Target, ATP citrate synthase: MVFPAPFGRELSKEEAYIAELDSKTGASLKLTILNPKGTIWTLVAGGGASVVYADAIASAGFADELANYGEYSGAPNEVQTYEYAKTVLDLMTRGEPVESGKVLFIGGGIANFTQVGSTFKGIIRAFRDYKNALHNHKVRIYIRRGGPNWQEGLRLIKNAGEELDLPMEIFGPDMHVSGIVPLALLGKRPKNVQQFGAASSTTPSTPLNI

Starting minibinder: SYHFFNFLKYLFKIGNKQLILNYLRFARSVYSTDDSYGDDEDFRELFRKAISKFLKKFYDELSDDEIKEIRSFL

Co-folded model of the target and the binder:
Amino acid sequence: MVFPAPFGRELSKEEAYIAELDSKTGASLKLTILNPKGTIWTLVAGGGASVVYADAIASAGFADELANYGEYSGAPNEVQTYEYAKTVLDLMTRGEPVESGKVLFIGGGIANFTQVGSTFKGIIRAFRDYKNALHNHKVRIYIRRGGPNWQEGLRLIKNAGEELDLPMEIFGPDMHVSGIVPLALLGKRPKNVQQFGAASSTTPSTPLNI
Amino acid sequence: SYHFFNFLKYLFKIGNKQLILNYLRFARSVYSTDDSYGDDEDFRELFRKAISKFLKKFYDELSDDEIKEIRSFL
Repeated sequence: MVFPAPFGRELSKEEAYIAELDSKTGASLKLTILNPKGTIWTLVAGGGASVVYADAIASAGFADELANYGEYSGAPNEVQTYEYAKTVLDLMTRGEPVESGKVLFIGGGIANFTQVGSTFKGIIRAFRDYKNALHNHKVRIYIRRGGPNWQEGLRLIKNAGEELDLPMEIFGPDMHVSGIVPLALLGKRPKNVQQFGAASSTTPSTPLNI
Repeated sequence: SYHFFNFLKYLFKIGNKQLILNYLRFARSVYSTDDSYGDDEDFRELFRKAISKFLKKFYDELSDDEIKEIRSFL
């Protein structure tokens, strides 16, 4: 049985599910769907960072393509993060694929005290469940995170992206908090910032025939 | 400095009262609970201006409870 959404609009089944998880935990799990047909989806740690991401997407000229906003914070565990990430991935891979593909931003601020390693394990579980759907919808994934245990979290998700053949660009705290937005949407690659785990860019080990 | 202005400006351009109200509620929760953003006086000033603009534009479409809620954000 479906109940009407409180206070002026119906919540989707997925928004209601996340709201119920939020009410049962010490963590904060917020999800609002703006445009379910949007090509730009976000999975952002911290409400402040989520506001910054929505604004950066609008500044890039893509406000009408932004599908969702919300946040996960307050030290959600692996399972709670899995349920949140799974809900977002399920929503973004419904219906017919878009010819141009879709973008997923995984972001968060440096001041966020959510454990990146453990929450990224939840996101990785969701990626495994949705591997084929992510490929079918041509999802490109852009990741920028700092915060507690961020190096281990980025290592894990980089390895998962390679295992699952998911197109990912991954950055640590040296990237500006929302710098992946103009990178993904406008092709504006910042100078002097390299992807996490990129090999040192010295002359390739091509033979020098000396 | 960062702003939440460009996305909120987009929502005002659409003119959907409920979308703006929902986003102001979300931003208010962030402002109340996130130390990194709750202490930012520039963000607080922009938020107050957004509340004033929302009330000025949508007053006749708001219930008494909604007006009371939104005024409590100031």

All structures and binding effects described here were computed, and none was measured.

For the first candidate, Asn6Arg/Leu21Met/Arg25Val/Tyr37Thr, binding to the target probably deteriorated sharply, and no reliable complex emerged. In the parent (the best design so far), Asn6 of helix 1 hydrogen-bonded to the target's Asp55 and Ser59, while loop residue Tyr37 lay against target Gly48 and Val52. Positions 21 and 25 made no lasting contact, so the bulkier arginine or the lost aromatic ring seemed likelier causes.

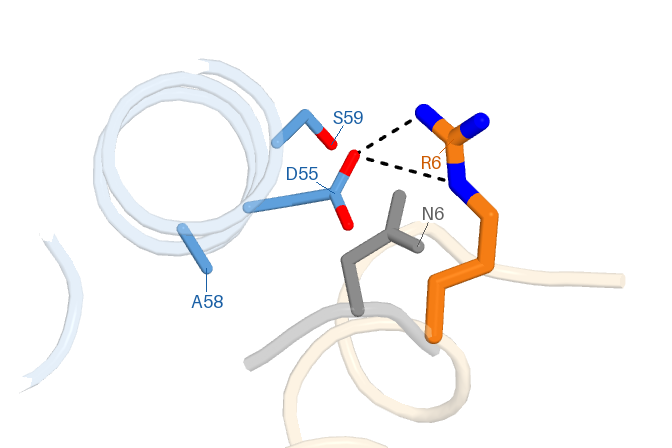
Asn6Arg beside target Asp55, Ala58 and Ser59, with the old side chain gray, the new one orange and target residues blue. Only one of the repeated predictions is pictured each time, with dashes for its possible hydrogen bonds; a bond that most other predictions lack is treated as absent in the text.

Next came His3Pro/Gln18Glu. Relative to the parent, predicted affinity rose, and this became the new parent. In the N-terminal loop, His3 had only grazed target Asp55, whereas Pro3 rested on target Val52, and the binder's Phe4 gained a backbone hydrogen bond to Asp55. Position 18 lost its contact with target Gly8, and Tyr37 left Val52. Proline may have steadied the loop, though its effect was not isolated.

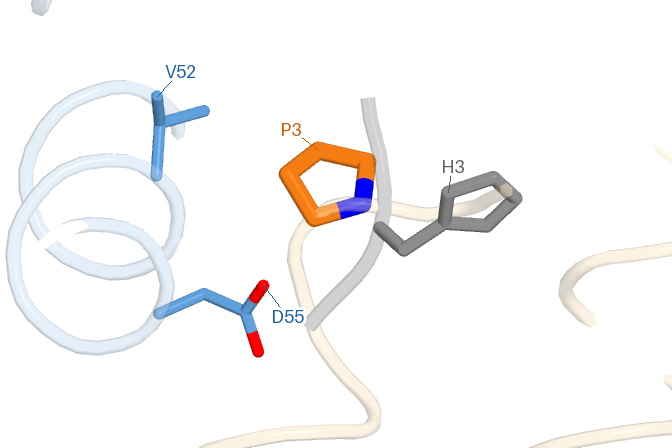
His3Pro with target Val52 and Asp55.

The Tyr2Asp/Phe7Val/Tyr23Ile/Phe26Tyr mutant was expected to bind far less avidly than the parent, and could not be placed with confidence. The binder's Phe7 had filled a hydrophobic patch of target Leu34, Ala54, Ala58, Ala63 and Leu66, which valine was probably too short to span. In helix 2, Tyr23 had lain on target Tyr69, and Phe26 among target Lys30, Ser50, Val51 and Tyr69 to Glu71. Any of these disturbances could have mattered.

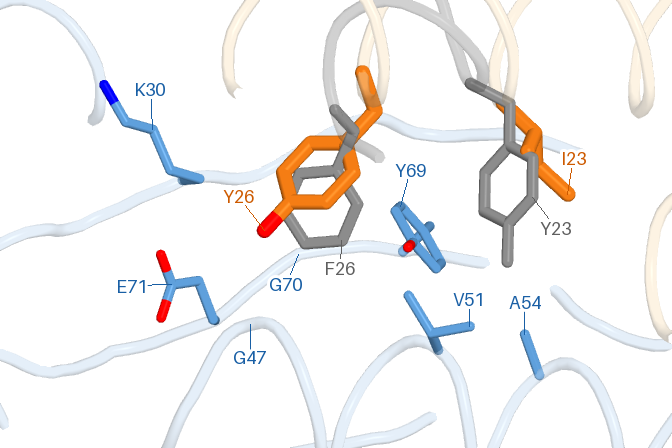
Phe26Tyr and Tyr23Ile near target Lys30, Val51 and Tyr69 to Glu71.

With Phe5Val/Phe7Leu/Tyr10Pro/Phe26Asn, binding probably weakened greatly, again without a dependable model. The binder lost several aromatic rings at once, including that of Tyr10, which had covered target Ala63 and Asp64. Proline could have distorted helix 1, and asparagine offered little nonpolar surface in place of Phe26.

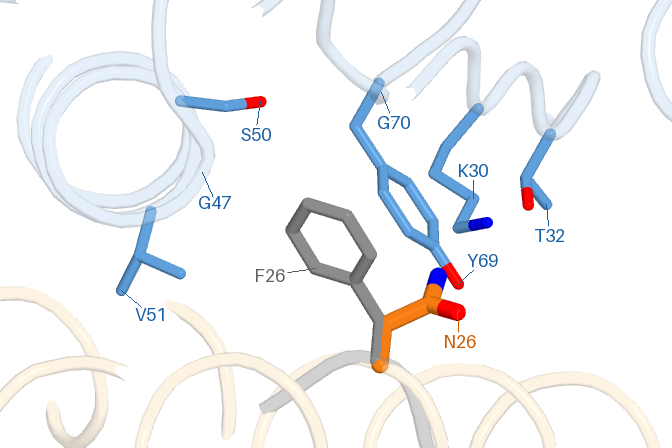
Phe26Asn, overlaid on the parent's pose, near target Lys30, Val51 and Tyr69.

The following candidate was Leu21Ile/Tyr31Leu. Its predicted affinity fell far below the parent's. Neither helix 2 position touched the target steadily before or after, and the binder's Leu19 even gained contact with target Leu34. The contacts did not explain the loss; an effect on the binder's own fold was possible.

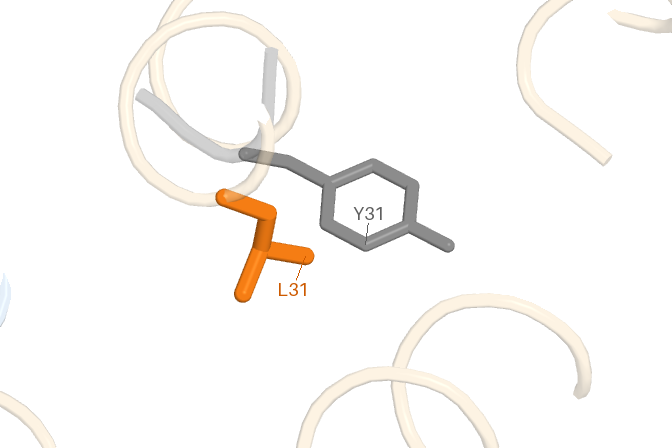
Tyr31Leu, with no target residue near enough to draw.

The Asn6Ser/Glu18Gln/Ser52Ile/Ile70Leu mutant was expected to bind much as the parent did, and was not kept. Ser6 retained the backbone hydrogen bond to target Asp55 and the bond to Ser59, but lost the side-chain bond to Asp55, which thus appeared dispensable. The binder's Pro3 and Phe4 also shed contacts. Gln18 only brushed target Arg9, and binder positions 52 and 70 stayed clear of the interface.

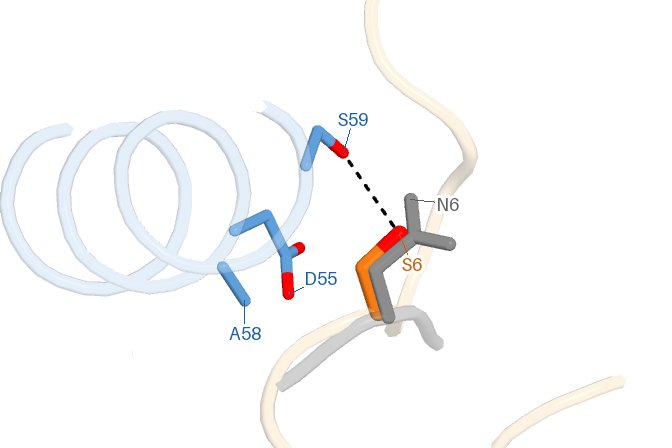
Asn6Ser with target Asp55, Ala58 and Ser59.

For Ser1Gly/Leu19Lys, binding probably persisted essentially unchanged, so the parent stayed. Binder position 1 had no stable contact either way. In helix 2, Leu19 had leaned on the target's Phe7, whereas Lys19 lay against target Leu34 and hydrogen-bonded to its backbone. One interaction seemed to have been traded for another of similar worth.

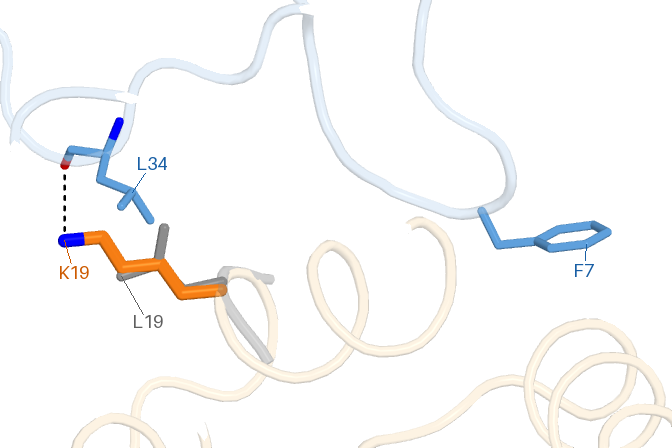
Leu19Lys with the target's Phe7 and Leu34.

Phe4Trp/Phe5Leu/Tyr10Arg/Val30Phe came next. Computed affinity dropped steeply, and the binder's placement was uncertain. Its Phe4 had touched target Val51, and its Val30 had sat against target Gly47, so larger rings may have crowded that helix. Arg10 might in principle have paired with target Asp64, but any such benefit did not rescue the combination.

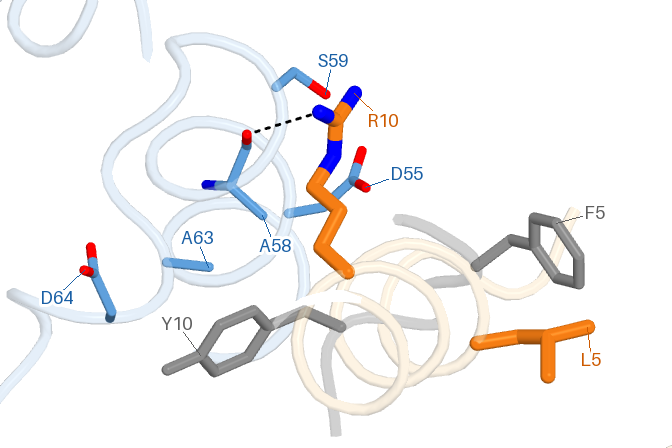
Tyr10Arg and Phe5Leu near target Asp55, Ala63 and Asp64.

The Phe4Val/Phe5Asp/Tyr10Gly/Leu19Met mutant was expected to bind much more weakly than the parent, and gave no trustworthy pose. The binder's Phe5 had donated a backbone hydrogen bond to target Asp55, so aspartate there risked charge repulsion. Gly10 removed the side chain covering target Ala63 and Asp64 and may have loosened helix 1.

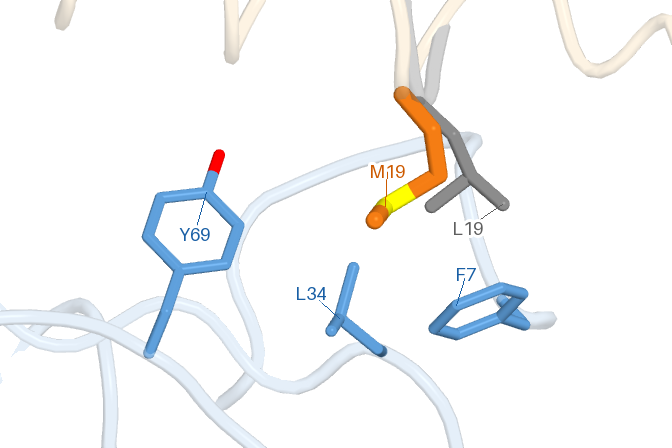
Leu19Met, overlaid on the parent's pose, with the target's Phe7, Leu34 and Tyr69.

For Phe4Tyr/Phe7Met/Tyr23Phe/Phe26Met, binding probably held level with the parent's, and the parent was retained. The binder shifted on the target, and Tyr4 merely skimmed target Asp55. Met7 kept the hydrophobic patch apart from Leu34, while Met26 held most of the old ring's site. Phe23 kept the backbone hydrogen bond to target Tyr69 and also reached Val51 and Ala54. Long, flexible nonpolar side chains could apparently stand in for rings in this combination.

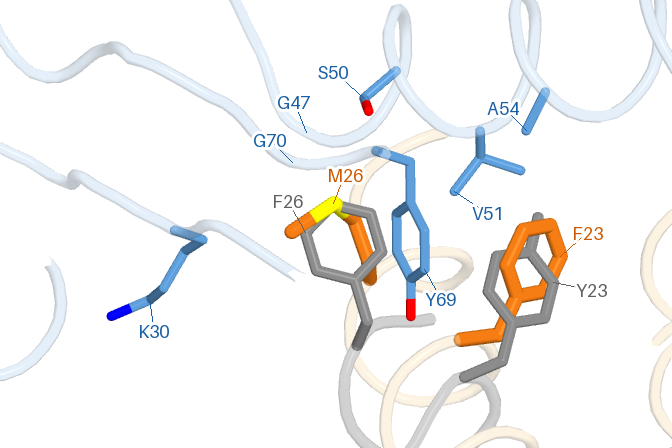
Phe26Met and Tyr23Phe near target Lys30, Val51, Ala54 and Tyr69.

Then came Phe4Pro/Leu19Lys/Arg48Lys/Lys49Ser. Predicted affinity was neither appreciably raised nor lowered, and nothing was carried forward. Pro4 rested on target Asp55, giving up the Val51 contact and the backbone hydrogen bond, which suggested that Phe4 was not essential. The binder's Asn6 lost its side-chain bond to Asp55, Lys19 again bonded to the backbone of target Leu34, and the helix 3 replacements made no persistent contact.

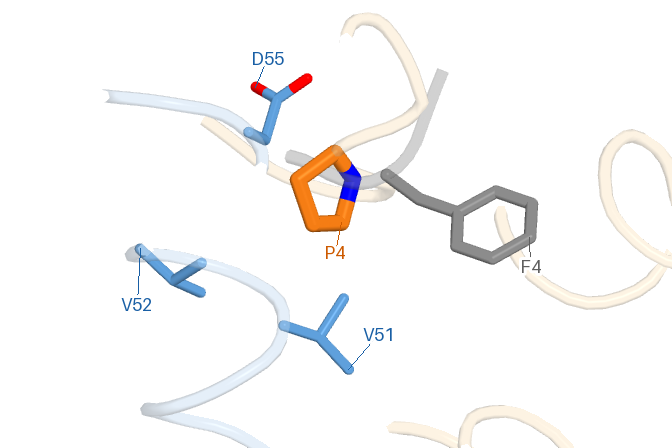
Phe4Pro with target Val51, Val52 and Asp55.

The Glu18Leu/Phe26Ile mutant was expected to bind far less tightly than the parent. Binder position 18 remained off the interface. Ile26 reached only target Gly47 and Val51, abandoning Lys30, Ser50 and the strand from Tyr69 to Glu71. The backbone hydrogen bonds of the binder's Phe4 and Tyr23 also disappeared. A short, branched side chain probably could not bridge the target's helix and strands.

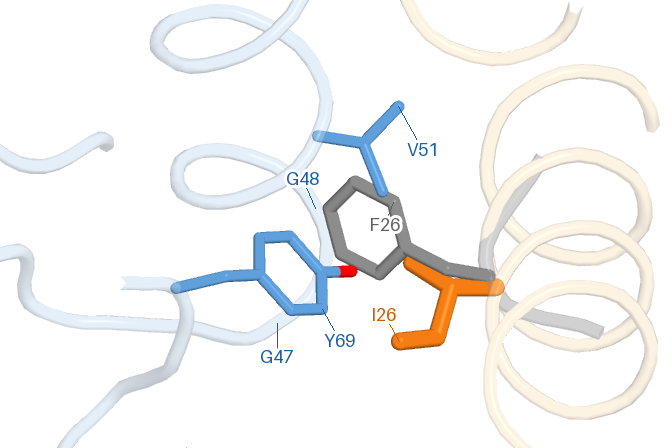
Phe26Ile, with the parent overlaid on the new pose, near target Gly47, Gly48, Val51 and Tyr69.

With Phe26Met/Tyr37Leu, binding probably suffered heavily. Met26 now touched only target Tyr69, and Leu37 lost the tyrosine's contact with target Gly48. New contacts from the binder's Tyr23 and Val30 did not make up for this. Since Met26 had been tolerated earlier, either it depended on those companion replacements or losing Tyr37 was costly.

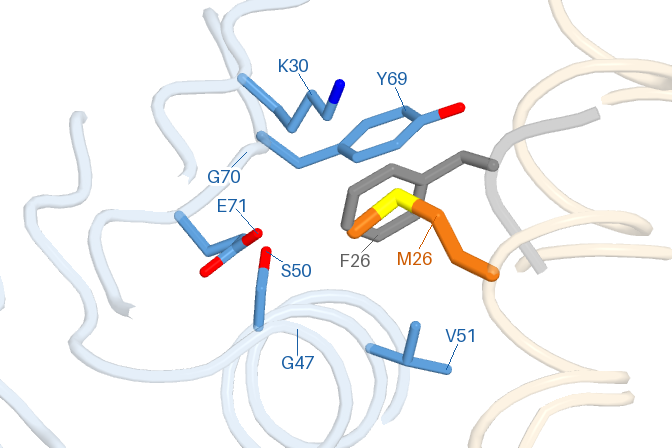
Phe26Met near target Lys30, Val51 and Tyr69 to Glu71.

Phe5Trp/Val30Ile followed. Modelled affinity stayed near that of the parent, which remained in place. Trp5 preserved the hydrogen bond to target Asp55, as suits an interaction made through the backbone. Ile30 kept target Gly47 and added Val51, with no evident net benefit.

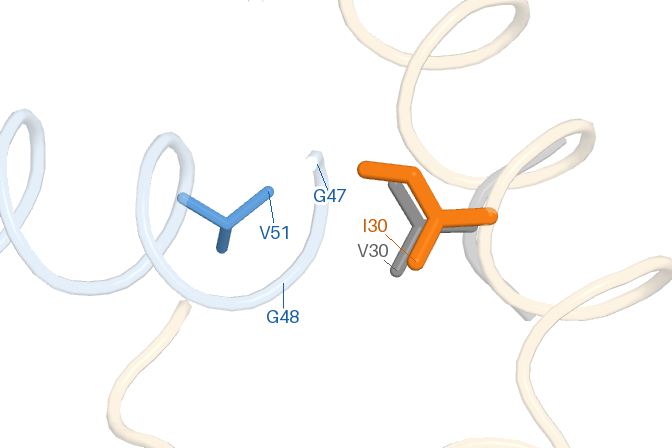
Val30Ile with target Gly47, Gly48 and Val51.

The Pro3Asn/Asn6Lys/Leu19Lys/Ser32Glu mutant was expected to bind far more avidly than the parent, and took its place. Asn3 exchanged proline's contact with target Val52 for a hydrogen bond to Ser59. Lys6 gave up asparagine's side-chain hydrogen bonds but kept the backbone one, and stretched along target Asp55, Ala58 and Ser59, where its charge may have complemented the aspartate. Lys19 bonded to the backbone of target Leu34, and Glu32 made no steady contact.

The binder's Phe4 lost its contacts, while Tyr2, Phe5 and Phe26 gained target Val52, Val51 and Gly47, respectively. Because Lys19 had appeared in candidates with unchanged predicted binding, the rearranged N-terminus was a plausible source of the gain, but no single replacement could be credited.

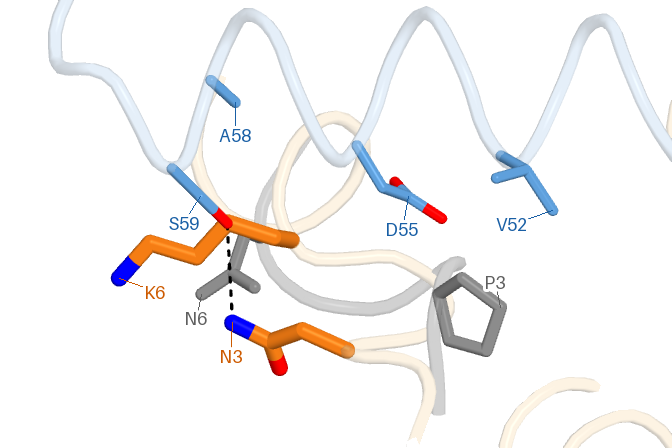
Asn6Lys and Pro3Asn with target Val52, Asp55, Ala58 and Ser59.

For Tyr2Ile/Phe7Tyr/Tyr10Ser/Asp35Tyr, binding probably fell far short of the new parent's, with no credible complex, and the candidate was dropped. Tyr7 risked burying a hydroxyl in the hydrophobic patch, and Ser10 was probably too small to cover target Ala63 and Asp64. The binder also gave up the Tyr2 ring on target Val52 and the Asp35 side chain, which had hydrogen-bonded to the backbone of target Gly48. These effects could not be separated.

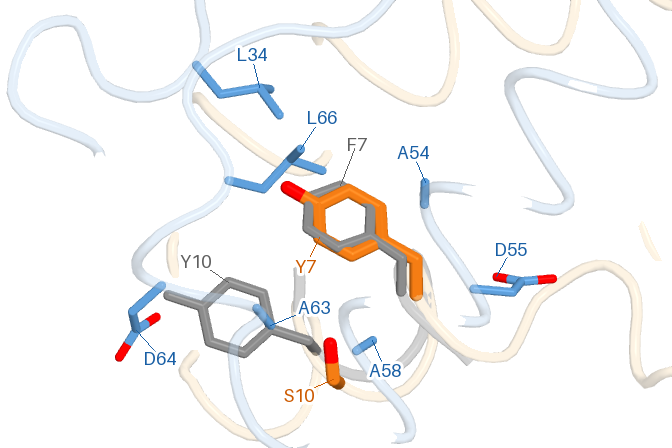
Phe7Tyr and Tyr10Ser near target Leu34, Ala58, Ala63, Asp64 and Leu66.

The best design overall carried His3Asn/Asn6Lys/Gln18Glu/Leu19Lys/Ser32Glu. It had a confidently modelled interface and was predicted to bind far better than the starting minibinder.

Its sequence was: SYNFFKFLKYLFKIGNKEKILNYLRFARSVYETDDSYGDDEDFRELFRKAISKFLKKFYDELSDDEIKEIRSFL

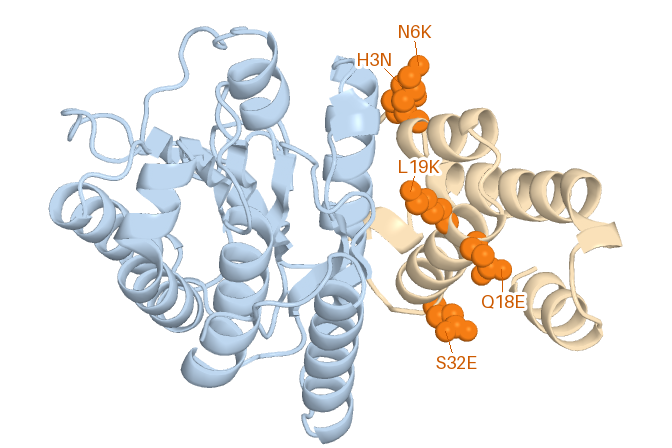
The whole final complex, with the target pale blue, the binder pale orange and side chains that differ from the start as orange spheres.

The predictions favored large nonpolar side chains at two binder positions: Phe7 in the patch lined by target Leu34, Ala54, Ala58, Ala63 and Leu66, and Phe26 between target Val51 and the Tyr69 strand. Methionine served at both in one combination only. Around these anchors, they favored an aromatic residue at 23 against target Tyr69, valine or isoleucine at 30 against Gly47, and retention of Tyr10 and Tyr37, although neither tyrosine was tested alone.

The favored polar contacts were backbone hydrogen bonds from binder positions 5 to 7 to target Asp55, together with Asn3 reaching Ser59, Lys6 lying along Asp55, and Lys19 and Asp35 bonding to the target's backbone. The predictions argued against short or polar residues at 7 and 26, and against removing several interface rings together. They also cautioned against assuming that positions without target contacts, such as 21 and 31, were free to change.